The binder covers a mostly helical surface of a PIN domain-containing protein from Sphingomonadales. Leucines, alanines and an isoleucine make part of that surface greasy, while glutamates, lysines and an arginine supply charge. All structures and binding outcomes here are computed, not measured.

The target: MTSFVDTSVLFELLETDAKDHQWCRDHIAKAKALGPVFVSDAAYSELSYGMKSVAEVDEAISALALARCGYTDAALFRAAKAFRKYKEENKGPKEGVLPDFFIGALAETEKKPLITRDTKKVSTYFPDLEIISPGS

The starting minibinder, 73 residues long: SEALERYKQRALAIIRARAAEYGLPDLADVEDFDPDDDDDDDDDPNDPAARERRHFRRYRRRILNALDFVLNQ

Here is the predicted structure of the unmutated complex.
Amino acid sequence: MTSFVDTSVLFELLETDAKDHQWCRDHIAKAKALGPVFVSDAAYSELSYGMKSVAEVDEAISALALARCGYTDAALFRAAKAFRKYKEENKGPKEGVLPDFFIGALAETEKKPLITRDTKKVSTYFPDLEIISPGS
Amino acid sequence: SEALERYKQRALAIIRARAAEYGLPDLADVEDFDPDDDDDDDDDPNDPAARERRHFRRYRRRILNALDFVLNQ
Repeated sequence: MTSFVDTSVLFELLETDAKDHQWCRDHIAKAKALGPVFVSDAAYSELSYGMKSVAEVDEAISALALARCGYTDAALFRAAKAFRKYKEENKGPKEGVLPDFFIGALAETEKKPLITRDTKKVSTYFPDLEIISPGS
Repeated sequence: SEALERYKQRALAIIRARAAEYGLPDLADVEDFDPDDDDDDDDDPNDPAARERRHFRRYRRRILNALDFVLNQ
């Protein structure tokens, strides 16, 4: 069984002083025992923010022994529709939230669970998505 | 196991290669990582060379944390 991981969990694995570090280690290890754990293109992009090069990002993901999964047309379409619904229900600037919708849409359309620390938007806008989080 | 040892050595080789590429060979030795090692606190945060060293230490720590995760699972 395969699963997806979001950026919030990736940072917990890479930082020793992070709040949910041990939870993330335990649950990613469980997921890896069941099958590949995928990093989406959107999670890759978010992880890249504090990196100096593609090589650094690739090295971090490789060091975690995680896999990559590219985007499908279904996931891209779903992300746009979820984001549009979010914009219609919420006012004000929407910058910085779009990657959450890309990450959720890929996991939902692939019918795989998402391991995340931040559940509110994904649970609201992707009701068919199985979410694995510290608060669940 | 031999596969885990090869994985470890490959990860350590990546760190050494990055240290050489960034011109920081003094930071390449990671075989005896010491979590209490913070001898870089004297760096000026506005000095570009100090920022490069801090960035590399953060990168190195991330690779070592990932390695620790894999080797202890």

The binder's first helix meets the target from K52 to A63. Its second runs along the same stretch and also reaches the target's L14, E15 and L64 and the helix carrying R25 to K32. Each mutant changes one binder residue and is compared with the incumbent, the best design so far.

Does F69→M compromise binding relative to the starting design? Yes, it is predicted to. F69, late in the second helix, rests against the target's R25, I28, A29, K32 and L64. Methionine is also hydrophobic, but flexible where the ring is flat and rigid. The mutant cannot be placed reliably, so its contacts are unknown.

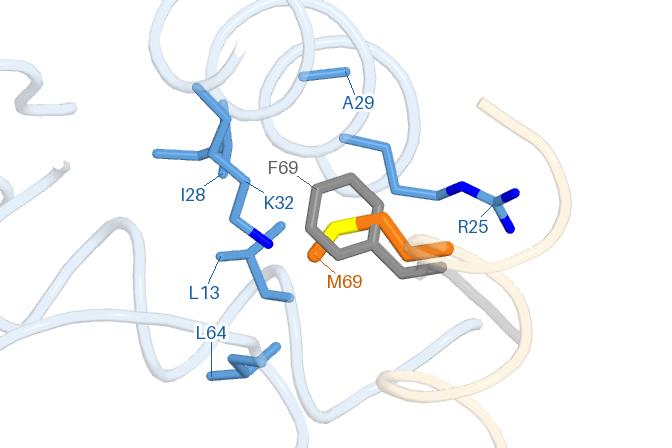
F69→M near the target's R25, I28, A29, K32 and L64, with the old side chain gray, the new one orange and target residues blue. Throughout, dashed lines are the polar contacts of just the one model drawn; some don't hold up in repeat predictions, and the text doesn't count them.

Before F69→T goes on an order sheet, does it hurt binding? Yes, predicted binding suffers. Threonine is much shorter and brings a hydroxyl to a largely nonpolar contact, which may be the trouble. The binding mode is again uncertain.

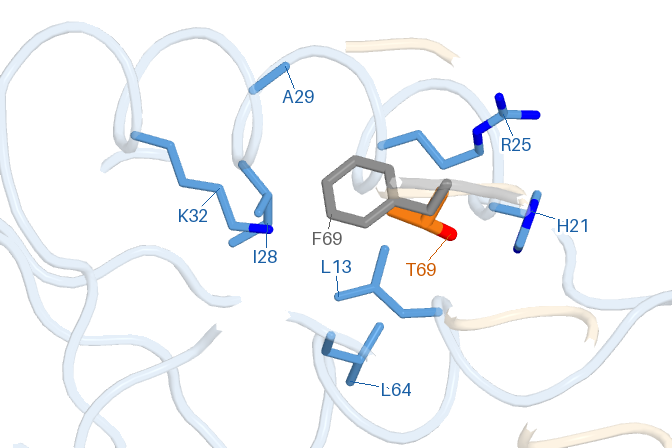
F69→T with the target's L13, R25, I28 and L64.

Does Y7→H make this a better binder? Yes, by prediction it does. Y7, in the first helix, touches the target's A63 and hydrogen-bonds to the backbone of S62 and A63. The smaller histidine keeps both interactions with A63 but drops the bond to S62, and the binder's H55 loses touch with the target's M51. These contacts don't explain the gain. Y7→H is carried forward as the incumbent.

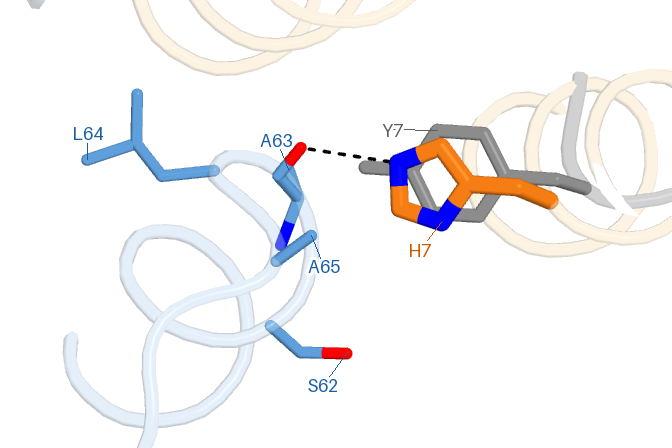
Y7→H beside the target's S62 and A63.

What does R62→P do to binding? It sharply weakens it in the model. The binder's R62, in the second helix, lies against the target's L14 and M51 and forms a salt bridge with E15. Proline has neither the reach nor the charge, and it tends to disrupt helices. No dependable complex emerges.

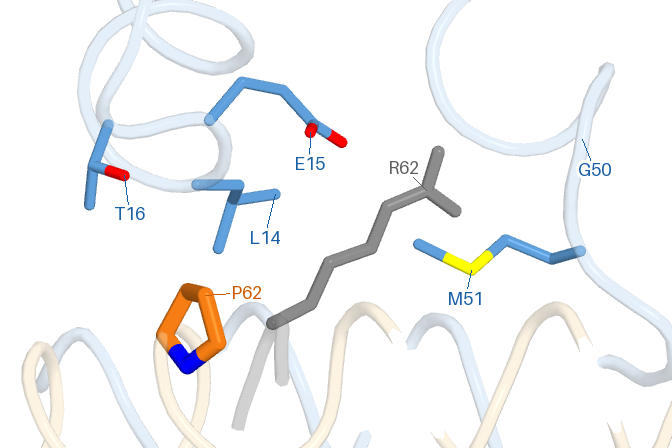
R62→P laid onto the earlier design's pose, near the target's L14, E15 and M51.

Does R62→D compromise binding? Yes, severely, the prediction says, and the mutant's position is unresolved. Aspartate would put a negative charge near the target's E15, and it is probably too short and polar to cover L14 and M51.

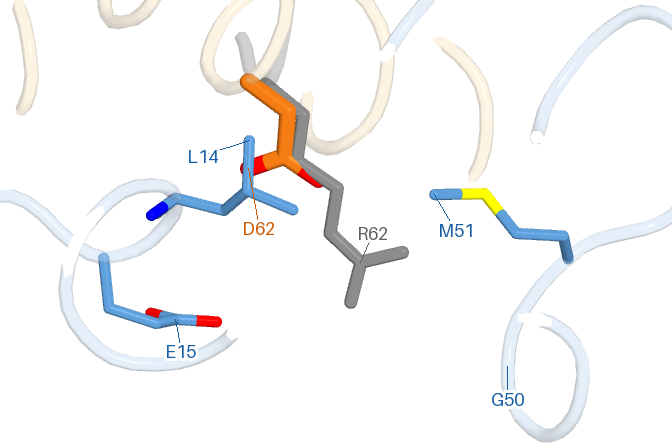
R62→D with the target's L14, E15 and M51.

Would V70→F hurt binding? Yes, computed binding suffers badly. V70, near the end of the second helix, touches the target's L64, whereas phenylalanine meets the target's A65 instead. The binder's H55 regains M51, but its I63 loses the target's A63. The ring seems too bulky for the valine's place and may shift the helix.

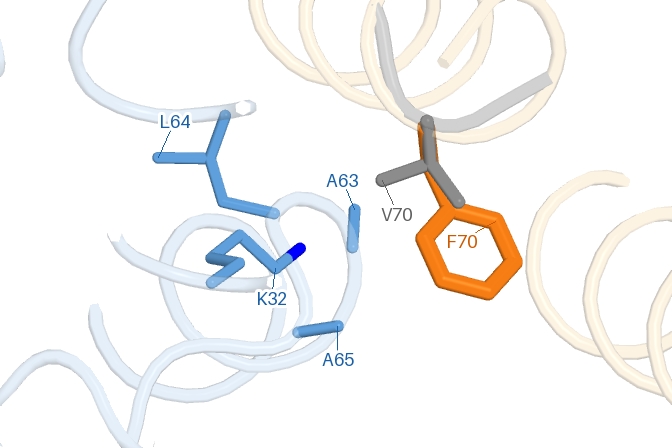
V70→F near the target's L64 and A65.

Does R18→N make a better binder? No, a far worse one is predicted. R18 extends from the first helix to a salt bridge with the target's E59. Short, neutral asparagine cannot form that pair, a plausible reason why the model finds no convincing fit.

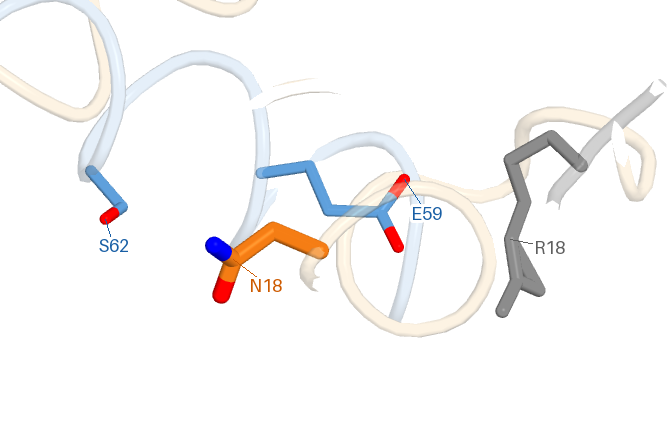
R18→N laid onto the earlier design's pose, with the target's E59 and S62.

What does F69→W do to binding? It greatly weakens predicted binding. In the incumbent, F69 touches the target's L13, R25, I28, A29 and K32. Tryptophan stays aromatic, but its double ring may be more than the site can hold. Where this mutant sits is unclear.

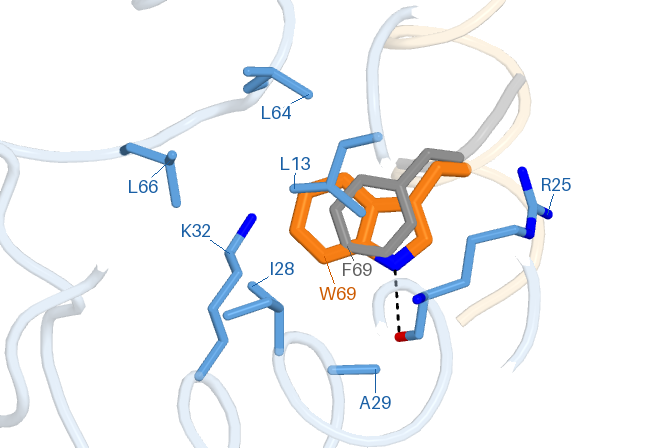
F69→W among the target's L13, R25, I28, A29 and K32.

Does Y59→L compromise binding? Yes, heavily, according to the model. The binder's Y59, in the second helix, leans on the target's E56 and hydrogen-bonds to the target's E59. Leucine offers these acidic residues no hydrogen bond donor and no flat ring. Either loss could matter, and there is no trustworthy structure to tell them apart.

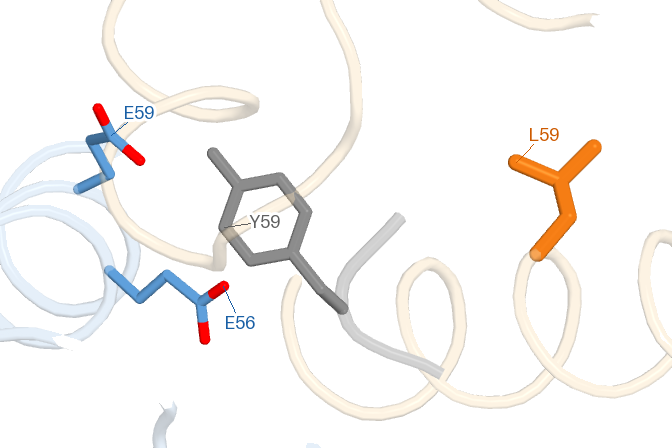
Y59→L laid onto the earlier design's pose, beside the target's E56 and E59.

Before ordering R18→E, should we expect it to hurt binding? Yes, the expected loss is large, and no arrangement is convincing. The salt bridge with the target's E59 would become a meeting of like charges. Since neutral asparagine also fares badly, losing the arginine may be enough even without repulsion.

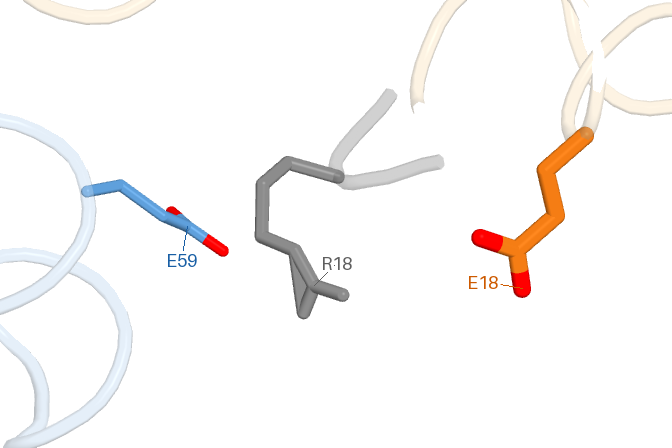
R18→E laid onto the earlier design's pose, near the target's E59.

Does F69→L make a better binder? No, it is modelled as much worse, with no settled placement. Leucine keeps the hydrophobic character but presents a branched tip to the patch around the target's I28 and A29. Being greasy is evidently no guarantee of fitting here.

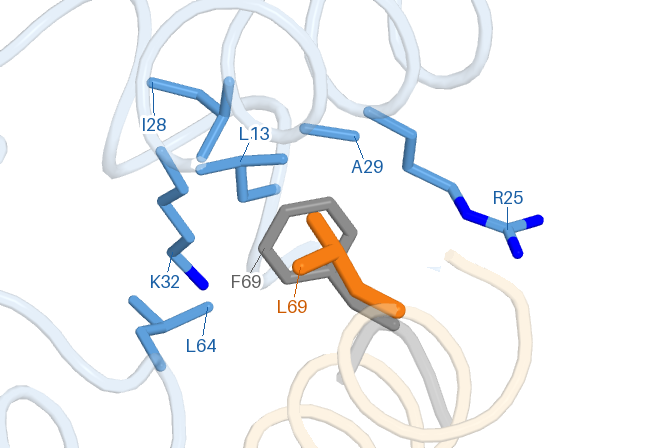
F69→L with the target's L13, R25, I28, A29 and K32.

What does A66→Y do to binding? Predicted binding drops steeply. The binder's A66 tucks its methyl group against the target's A63 and L64. The second helix probably comes too close here to admit a tyrosine, though the mutant gives no reliable structure to check.

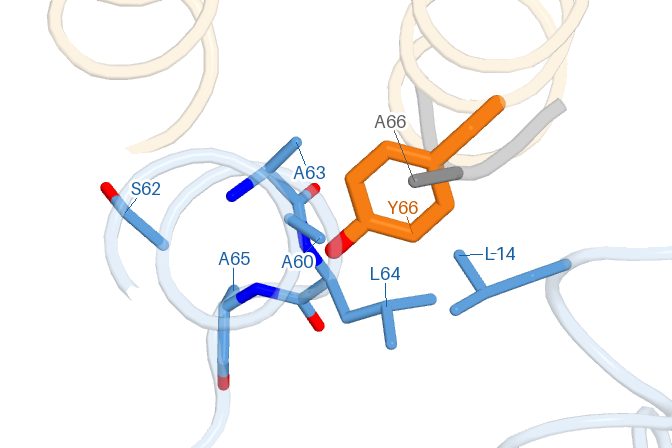
A66→Y laid onto the earlier design's pose, near the target's A63 and L64.

Does N65→D compromise binding? Yes, by a wide predicted margin. The binder's N65, in the second helix, touches the target's L14 and T16 and hydrogen-bonds to the backbone of L14. Aspartate has nearly the same shape, but it cannot donate a hydrogen bond and adds negative charge near the target's E15. Either may explain why its docking is uncertain.

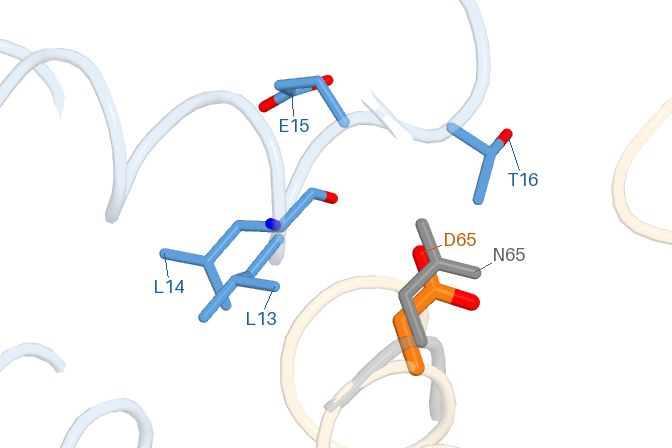
N65→D laid onto the earlier design's pose, with the target's L14, E15 and T16.

Is I63→T likely to hurt binding? Yes, modelled binding suffers greatly. From the second helix, the binder's I63 covers the target's E59, A60 and A63. Threonine is similarly branched but smaller and more polar, so it presumably covers those alanines poorly. The model cannot seat the mutant with confidence.

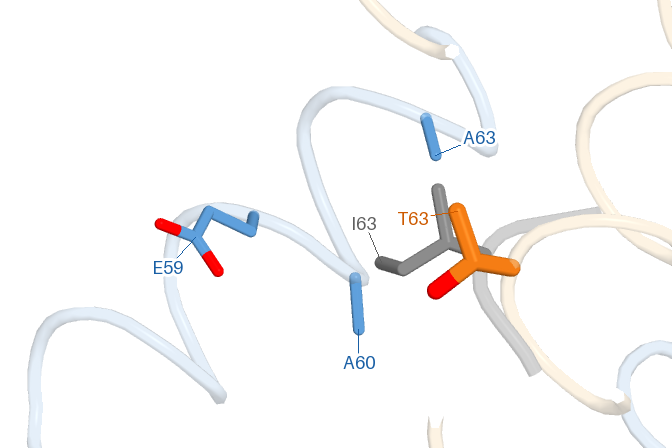
I63→T beside the target's E59, A60 and A63.

Does R62→M make a better binder? Yes, the prediction says it does. Methionine gives up the salt bridge but still touches the target's E15, and it keeps the contacts with L14 and M51. The binder's H55 also returns to M51. Taken with proline and aspartate, this suggests the position needs a long, helix-friendly stretch of nonpolar atoms more than a positive charge. R62→M joins Y7→H in the incumbent.

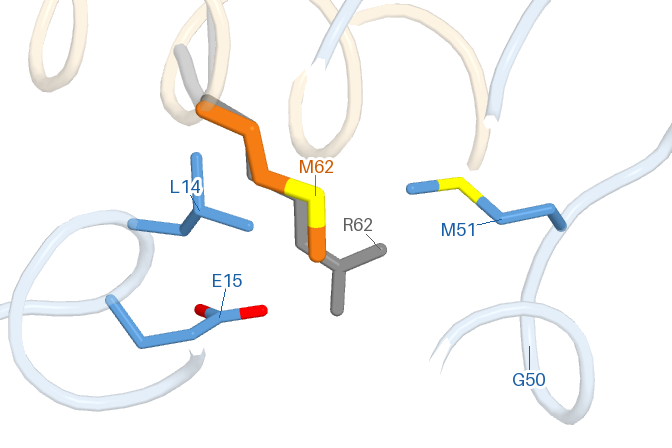
R62→M with the target's L14, E15 and M51.

What does I14→A do to binding? It strengthens it in the model. The binder's I14, in the first helix, touches the target's E59, and alanine does too, so the contacts offer no explanation. Alanine favors helices and may crowd the glutamate less, but that is conjecture. I14→A is carried forward with the earlier two changes.

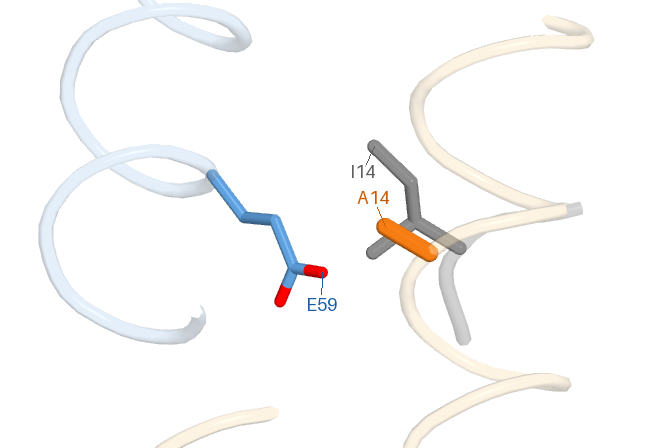
I14→A next to the target's E59.

Does F69→V compromise binding? No, it is predicted to roughly match the incumbent. Valine keeps the target's L13 and R25 but loses I28, A29, K32 and L64, while the binder's D68 gains a backbone hydrogen bond with R25. The ring is therefore dispensable in this design. The contacts don't show why valine is tolerated when methionine, threonine, tryptophan and leucine are not, and those were tried in earlier incumbents. F69 stays.

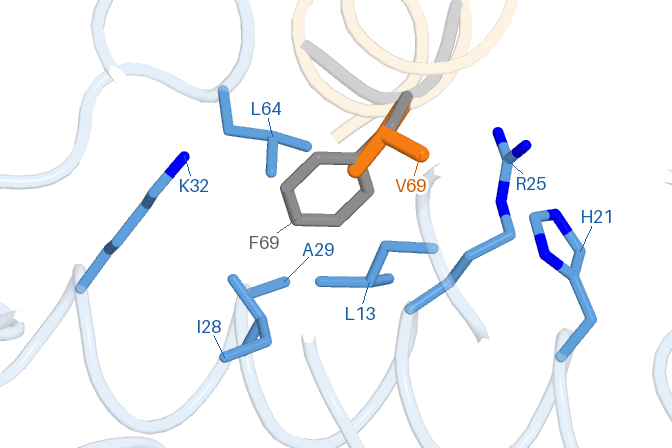
F69→V among the target's L13, R25, I28, A29, K32 and L64.

Before Y22→I is ordered, does it hurt binding? Yes, computed binding suffers. Y22, in the first helix, lies against the target's K52 and E56 and hydrogen-bonds to E56. Isoleucine makes no lasting contact with the target, and the polar network rearranges. The binder's R18 leaves the target's E59 for a salt bridge with E56, and the binder's Y59 loses its hydrogen bond to E59. The binder's R10 picks up a salt bridge with E59 and a hydrogen bond to the target's S62, apparently not enough to compensate. Y22 stays.

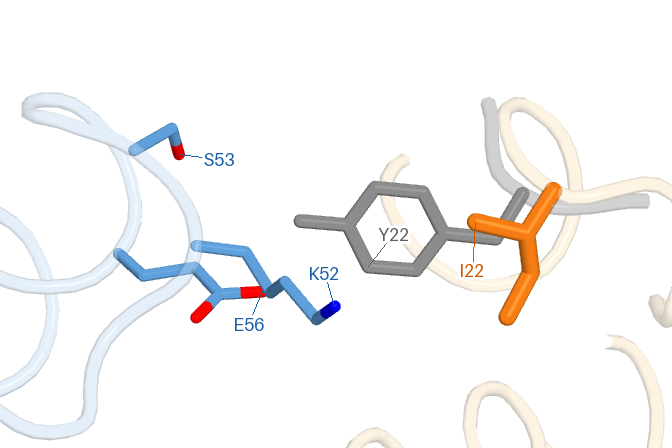
Y22→I near the target's K52 and E56.

The best design overall carries Y7→H/I14→A/R62→M. It is predicted to bind far better than the start, and its interface is modelled with confidence.

Its sequence: SEALERHKQRALAAIRARAAEYGLPDLADVEDFDPDDDDDDDDDPNDPAARERRHFRRYRRMILNALDFVLNQ

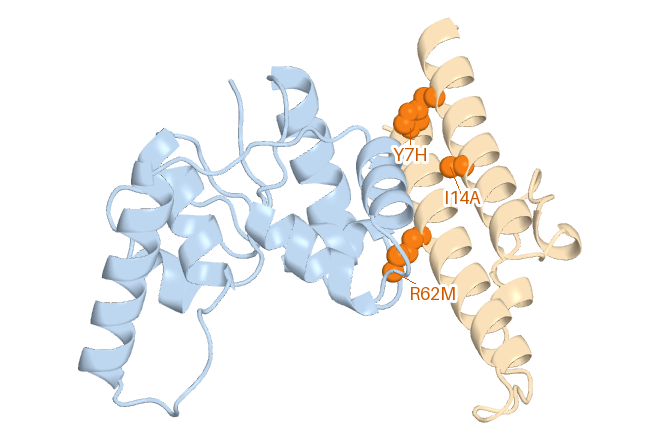
The final complex, with the target pale blue, the binder pale orange and side chains that differ from the start as orange spheres.

So what does this target want? At its acidic E56 and E59, the predictions favor the binder's R18 for a salt bridge and its Y22 and Y59 for hydrogen bonds. The binder's H55 also bonds to E56, while its E52, R58 and D68 pair with the target's K52, E15 and R25, though none of these was varied. On the first helix, the smaller H7 and A14 are preferred to the original residues.

Along the second helix, the predictions favor a long nonpolar side chain at binder position 62 over the target's L14 and M51, and a neutral amide at 65 for the L14 backbone. Around the target's A60, A63 and L64, they favor a snug hydrophobic set of I63, A66 and V70. Binder position 69 takes phenylalanine, with valine about equal in the final design. They argue against acids at binder positions 18, 62 and 65, proline at 62, threonine at 63, large rings at 66 and 70, and aliphatic replacements for the two tyrosines.